The target is a YbaK/aminoacyl-tRNA synthetase-associated domain-containing protein from Nanoarchaeota: MFLSKNKDTLEDYLKRNNIPHEFILYDDVSTSEKASEIAPKEKIGKTIVFLNEKGEPIIILLRAIYRVNQKKLAKLLGFRDLRLAQPEEVKKFTGYEVGGVSPFDINHIIYIDKDLINEDDVYVGGGDKNHLLKVKMEDIVKNNKIIVIDVPKKSEVP

The starting design is an 87-residue minibinder: DLEPPLALFFAIAKLVSEEAKLPYFVRLNNGRIKAVIPYKSMEEGEKMKRKLEEVIAEEAKKYGVEFKAKFKFEGGKLILRARQLPN

The two are predicted to dock like this:
């Protein structure tokens, strides 16, 4: 049985670790237009879970406006293959449901895209589909095991 | 103010993101920094090493601390390992 994580467990984690934060209620996280009304779209980060050919999770944090080039990413990291994790695999490896994955309280290395690492504040998954979490990038880095790479990207999402 | 290892990590990550011409990585784990920076020529590798040395010295002076930095050229890659020394 996997430990379930959500906005409430995330908030408890942030408080225990003295991480300054702001949760932002986000009525419809499925549309980038609604998110742009709450946060600058360039400062919104998404946490994507891939699996390599060995079934190991590869967790990528990058600006939400970008799409990952999975084939080039696999080559960059020295894997034969990368695929997007299925919803049950996301929950298995992170404890969060798809659409709510936060970079906090994850016991895996987080690969952060170089374009995002230099932001002061970022807006990331808030533990469920209805919350964004505003935090400092430095706190994401301080509270995780981090690798910075130049994530290969497709065209920007229109 | 940031803790010195975190501040150094950001300074290194910034420099490398601006200067590297090939895929690289910069890692931070428990205050220890590792950067792996491929180069096309030894001249480029040496230039990157000098720039990293300058960044490390600048951050050490800024925070009044000492960092231990080890550089290695191996297989067309510049490898840096850095950490704060106890005062």
């Amino acid at each position: 049985m996997f430990l379930s994580k959500n906005k409430d467990t995330l908030e408890d984690y942030l408080k225990r670790n003295n991480i300054p934060h702001e949760f932002i209620l986000y009525d419809d996280v499925s549309t980038s237009e609604k998110a742009s009304e709450i946060a600058p779209k360039e400062k919104i980060g998404k946490t994507i879970v891939f699996l390599n050919e060995k079934g190991e999770p590869i967790i990528i944090l990058l600006r939400a406006i970008y799409r990952v080039n999975q084939k080039k990413l696999a080559k960059l990291l020295g894997f034969r293959d990368l695929r997007l994790a299925q919803p049950e695999e996301v929950k298995k490896f992170t404890g969060y449901e798809v659409g709510g994955v936060s970079p906090f309280d994850i016991n895996h290395i987080i690969y952060i895209d170089k374009d995002l690492i230099n932001e002061d504040d970022v807006y990331v998954g808030g533990g469920d589909k209805n919350h964004l979490l505003k935090v400092k990038m430095e706190d994401i880095v301080k509270n995780n095991k981090i690798i910075v790479i130049d994530v290969p990207k497709k065209s920007e999402v229109p | 103010d940031l803790e010195p290892p975190l501040a150094l990590f950001f300074a290194i990550a910034k420099l490398v993101s601006e200067e590297a011409k090939l895929p690289y990585f910069v890692r931070l784990n428990n205050g220890r920094i590792k950067a792996v920076i491929p180069y096309k020529s030894m001249e480029e590798g040496e230039k990157m090493k000098r720039k990293l040395e300058e960044v490390i010295a600048e951050e050490a002076k800024k925070y009044g601390v000492e960092f231990k930095a080890k550089f290695k050229f191996e297989g067309g890659k510049l490898i840096l390992r850095a950490r704060q020394l106890p005062n």

The site centres on a target strand, Lys145 to Ile149, which pairs with the binder's first strand. Alongside it, the binder's first helix rests on a patch that includes target residues Ile117, Glu138 and Val141. All structures and binding effects here are computed rather than measured, and could be mistaken.

## Mutant 1: F9Y

Problem: Phe9, in the binder's first helix, rests against the target's Val141 and Val148. Is predicted binding gained or reduced with F9Y?

Solution: Reduced. No reliable bound structure emerges, but the added hydroxyl may be poorly suited to this nonpolar patch.

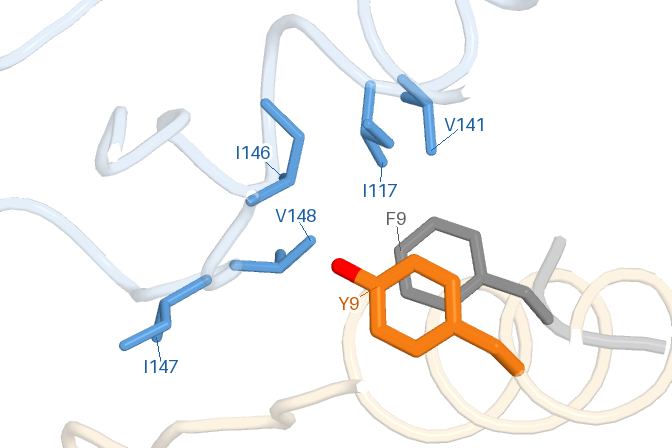
F9Y, with the old side chain gray, the new one orange, and target residues including Ile117, Val141 and Val148 blue. Throughout, dashed lines are the polar contacts of just the one model drawn; the discussion ignores those that don't recur across predictions.

## Mutant 2: L2Y

Problem: Leu2, in the binder's opening loop, touches the target's Glu138. Is L2Y predicted to improve on the parent sequence, our best design so far?

Solution: No, it is a step backward. The binder's placement becomes uncertain; perhaps a rigid ring fits here less readily than leucine.

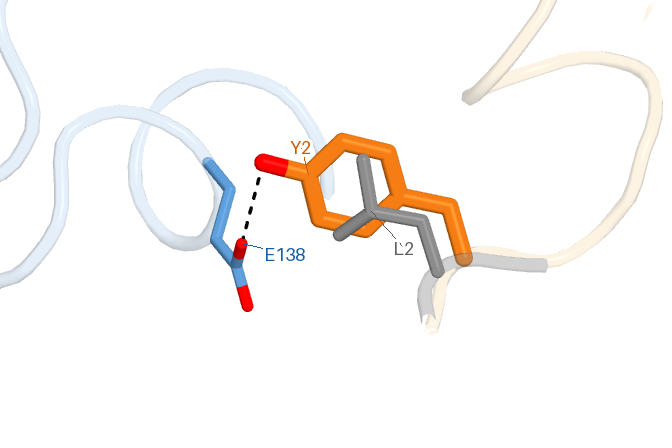
L2Y beside the target's Glu138.

## Mutant 3: E3F

Problem: In the same loop, Glu3 forms a salt bridge with the target's Lys142. Suppose we introduce E3F: what happens to binding?

Solution: It is predicted to weaken, with no dependable complex to inspect. Phenylalanine cannot pair with lysine's positive charge, which may account for the loss.

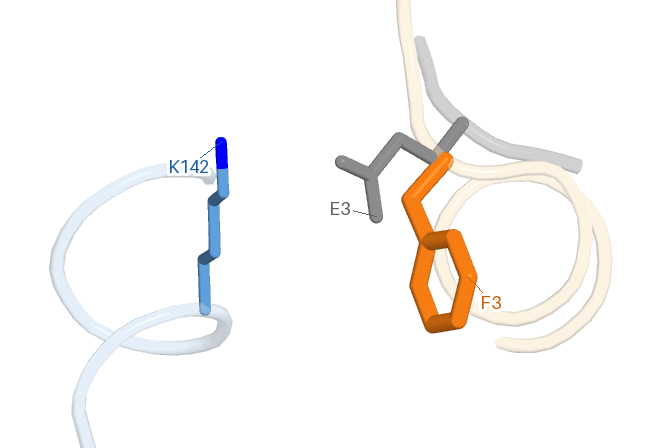
E3F beside the target's Lys142.

## Mutant 4: Y24D

Problem: The binder's loop residue Tyr24 grazes the target's Lys114, Val148, Ile149 and Asp150. How would a binder carrying Y24D fare?

Solution: Worse than the parent sequence, by prediction, and its docking is unresolved. Aspartate gives up the ring's nonpolar surface and might also repel Asp150.

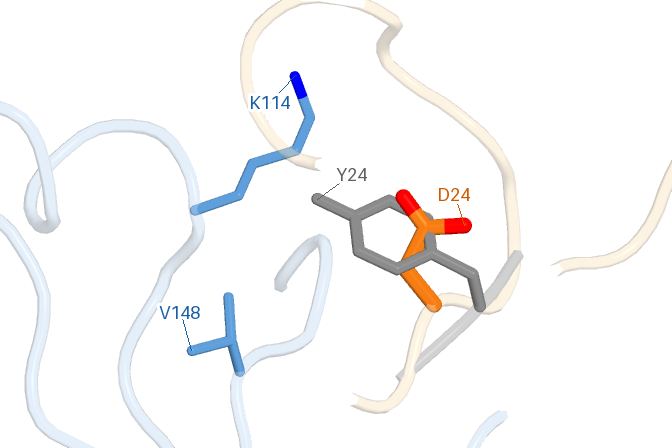
Y24D with the target's Lys114 and Val148.

## Mutant 5: F9L and F10L

Problem: On the binder's helix, Phe9 contacts the target's Val141 and Val148, while Phe10 contacts Ile117, Glu138 and Val141. Do F9L and F10L together raise or lower predicted binding?

Solution: Neither; it is about unchanged, and the parent sequence stays. However, the binder sits differently, with Leu9 brushing the target's Ile147 and Ile149 and Leu10 meeting its Leu77. The tie therefore doesn't show that leucines can do the rings' original job.

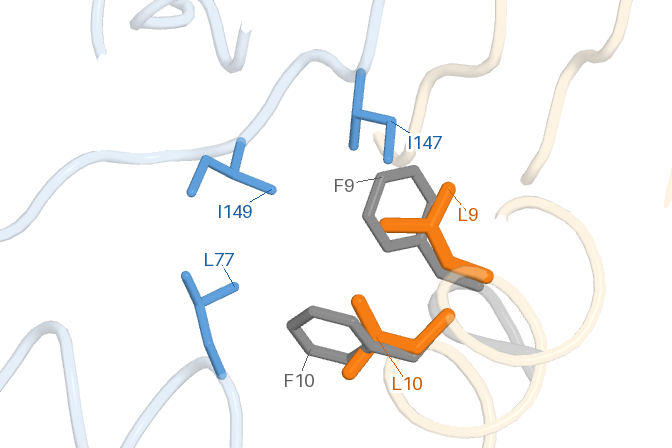
F9L and F10L near the target's Leu77, Ile147 and Ile149, with the old binder overlaid on the new pose.

## Mutant 6: F9I

Problem: F9I replaces the helix ring that lies against the target's Val141 and Val148. Is this a predicted improvement?

Solution: No, it loses ground and yields no convincing binding mode. Isoleucine is also hydrophobic, so size and shape probably matter here.

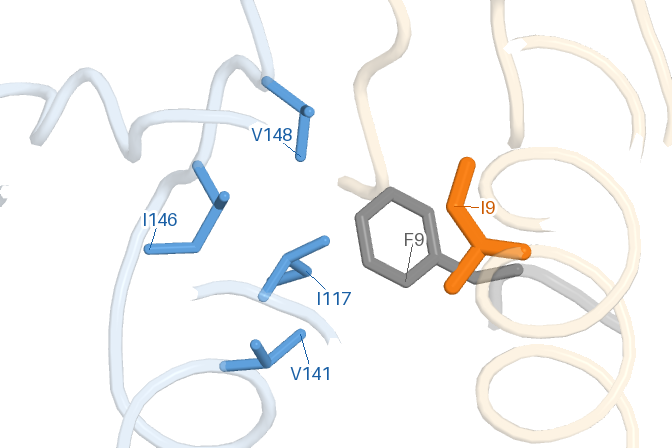
F9I overlaid on the earlier design's pose, with the target's Ile117, Val141, Ile146 and Val148.

## Mutant 7: E3M and F10L

Problem: The binder's Glu3 pairs with the target's Lys142, and its Phe10 covers target residues Ile117, Glu138 and Val141. What happens if we introduce E3M and F10L?

Solution: Binding is expected to weaken, and the binder cannot be placed reliably. The lost charge, the smaller helix side chain, or both could be responsible.

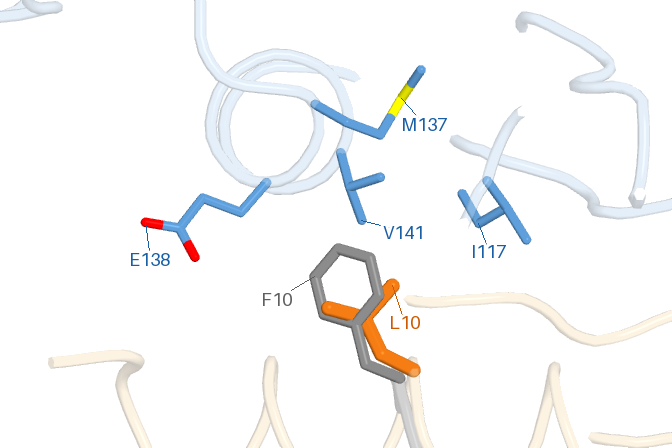
F10L with the target's Ile117, Met137, Glu138 and Val141.

## Mutant 8: N29E

Problem: Asn29, on the binder's strand, lies against the target's Lys145. How would N29E compare with the parent sequence?

Solution: It is predicted to bind better. Glu29 keeps the contact and adds a salt bridge to Lys145, so complementary charge is the likely benefit. N29E joins the parent sequence.

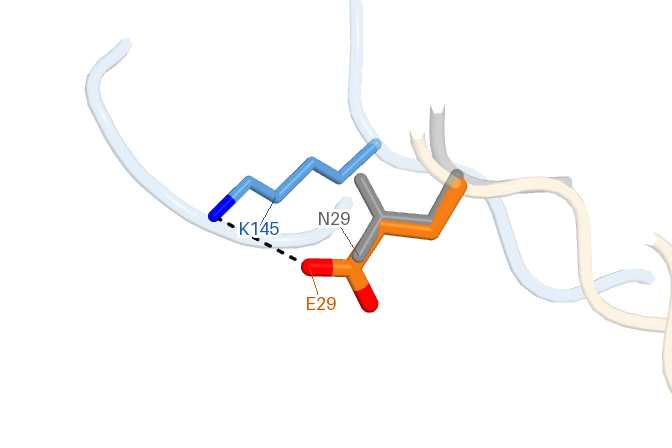
N29E beside the target's Lys145.

## Mutant 9: L2F

Problem: In the updated binder, loop residue Leu2 still touches the target's Glu138. Is predicted binding gained or reduced with L2F?

Solution: Greatly reduced, with no trustworthy bound arrangement. Both tyrosine and phenylalanine do poorly here, which points to the ring rather than the hydroxyl.

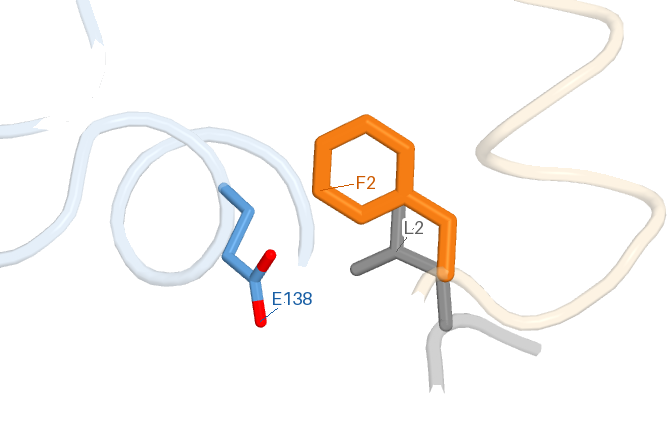
L2F beside the target's Glu138.

## Mutant 10: F9I alongside Glu29

Problem: The binder's Phe9 still meets the target's Val141 and Val148. With Glu29 present, is F9I predicted to be an improvement?

Solution: No, it is a large step backward, and the placement is again uncertain. The added charge apparently cannot make up for losing the ring's packing.

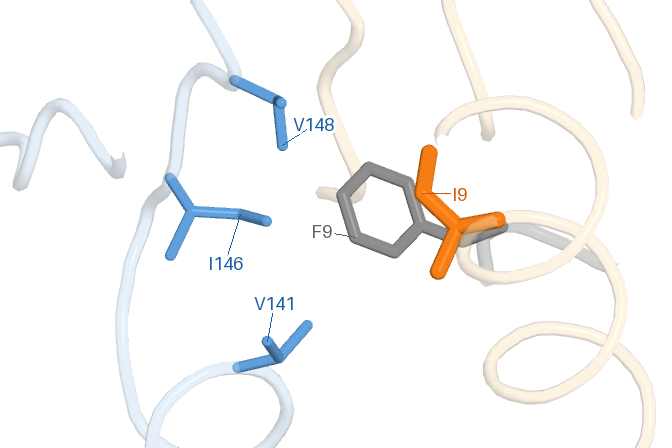
F9I with the target's Val141, Ile146 and Val148.

## Mutant 11: Y24F and R27Y

Problem: The binder's loop residue Tyr24 now leans on the target's Lys114, and its strand residue Arg27 on the target's Ile147. Suppose we introduce Y24F and R27Y: what happens?

Solution: Predicted binding improves greatly, and both mutations are carried forward. Phe24 contacts the target's Val148 and Ile149 as well as Lys114, while Tyr27 stays against Ile147. Elsewhere, the binder's Ser17 gains a backbone hydrogen bond to Lys114, and its Phe25 reaches the target's Leu76.

Shedding a hydroxyl at 24 and a charge at 27 plausibly suits this largely nonpolar target strand. Neither mutation is tested alone, so the credit cannot be divided.

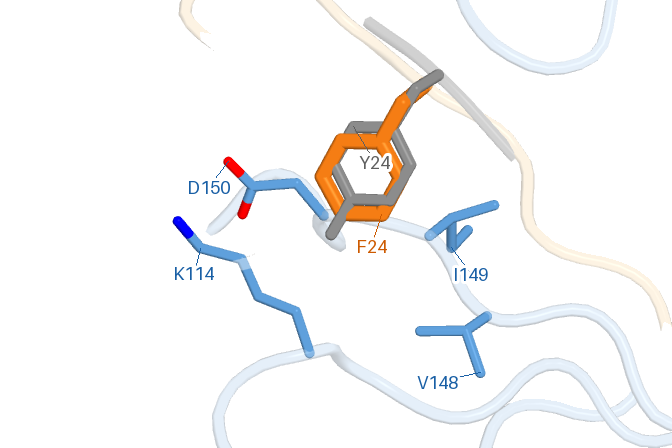
Y24F with the target's Lys114, Val148, Ile149 and Asp150.

## Mutant 12: L28Y

Problem: Leu28, on the binder's strand, shares a backbone hydrogen bond with the target's Ile146. How would a binder carrying L28Y fare?

Solution: Better, by prediction, so L28Y enters the parent sequence. Tyr28 keeps the bond and reaches the target's Val141, probably extending the packed surface.

The binder's Glu3 also regains its salt bridge to the target's Lys142, while Leu6 and Phe9 pick up the target's Glu138 and Ile117, respectively. Its Phe25 lets go of the target's Leu76.

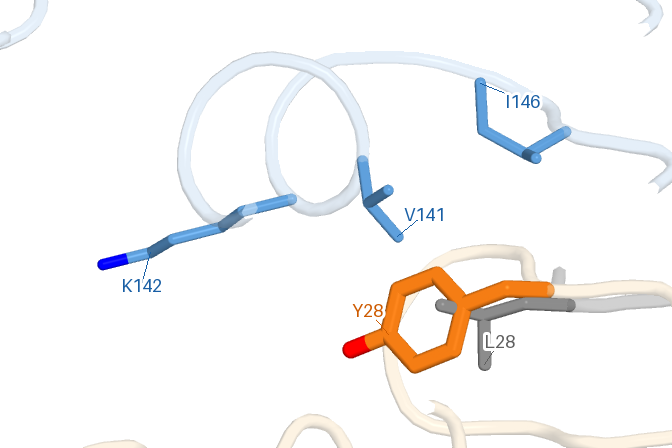
L28Y with the target's Val141, Lys142 and Ile146.

## Mutant 13: V26F

Problem: Val26, on the binder's strand, hydrogen-bonds backbone to backbone with the target's Val148. Does V26F raise or lower predicted binding?

Solution: It lowers it. Phe26 keeps the bond and adds packing against Val148, and the binder's Phe25 regains the target's Leu76, but its Phe24 loses touch with the target's Asp150. The larger side chain may unsettle the neighbouring loop.

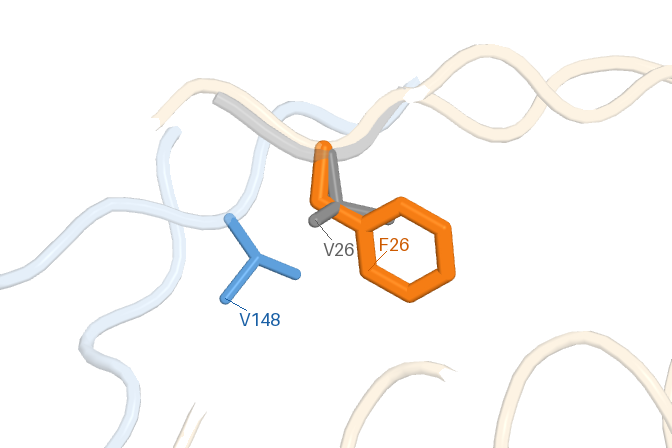
V26F beside the target's Val148.

## Mutant 14: V26Y

Problem: V26Y replaces the same valine, whose backbone pairs with the target's Val148. Is it predicted to improve on the parent sequence?

Solution: No, it falls far behind. Tyr26 retains the bond and presses against Val148, but the binder's Phe24 loses the target's Val148 and Ile149, and its Phe25 loses the target's Leu77. Again, a ring here seems to cost its neighbours more than it adds.

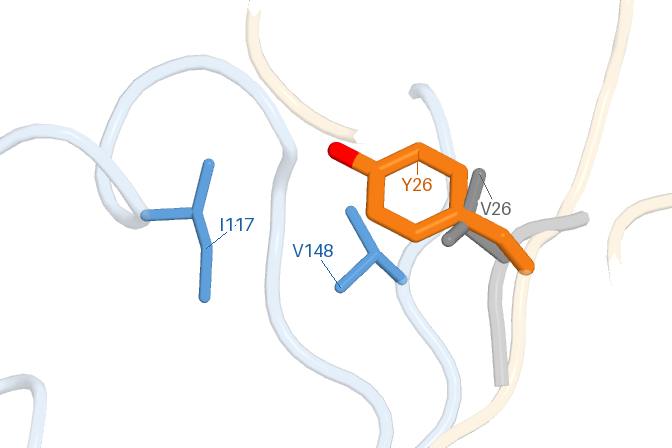
V26Y with the target's Ile117 and Val148.

## Mutant 15: E29D

Problem: The binder's strand residue Glu29 touches the target's Lys145 and forms a salt bridge with it. What happens if E29D shortens the side chain?

Solution: Little change in binding is predicted, and Glu29 stays. Asp29 still touches Lys145 but lacks the bridge, suggesting that nearby negative charge matters more than exact pairing geometry.

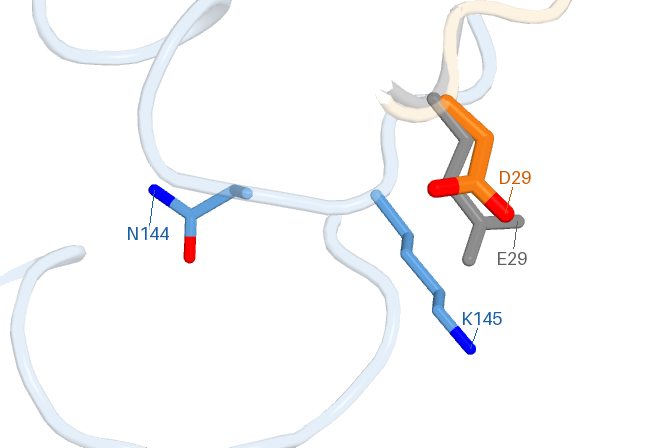
E29D with the target's Asn144 and Lys145.

## What this target wants

The best design carries Y24F, R27Y, L28Y and N29E, and is predicted to bind far better than the start, with a confidently modelled interface: DLEPPLALFFAIAKLVSEEAKLPFFVYYENGRIKAVIPYKSMEEGEKMKRKLEEVIAEEAKKYGVEFKAKFKFEGGKLILRARQLPN

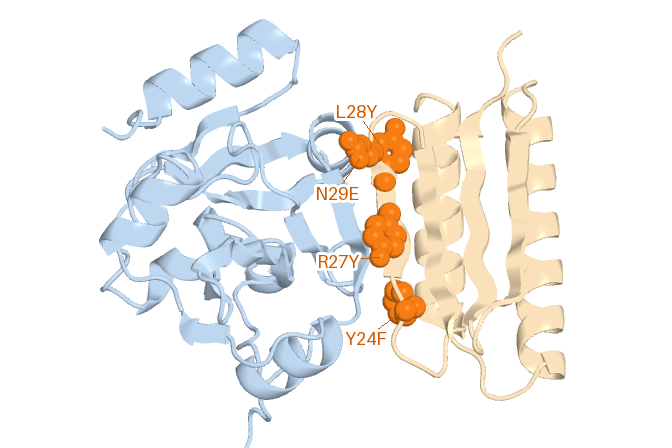
The final complex, with the target pale blue, the binder pale orange, and the side chains from Y24F, R27Y, L28Y and N29E as orange spheres.

The predictions favor a binder strand whose backbone pairs with the target's Val148 and Ile146 through positions 26 and 28. Aromatic side chains at binder positions 24, 25, 27 and 28 cover the surrounding nonpolar surface, while Phe9 and Phe10 on the helix cover the target's Ile117 and Val141. Acidic residues at binder positions 3 and 29 complement the target's Lys142 and Lys145, with either glutamate or aspartate serving at 29.

Rings are not favored everywhere on the binder: the predictions prefer leucine at 2 and compact valine at 26. They also argue against tyrosine or isoleucine at 9, aspartate at 24, and trading the charge at 3 for a hydrophobic ring.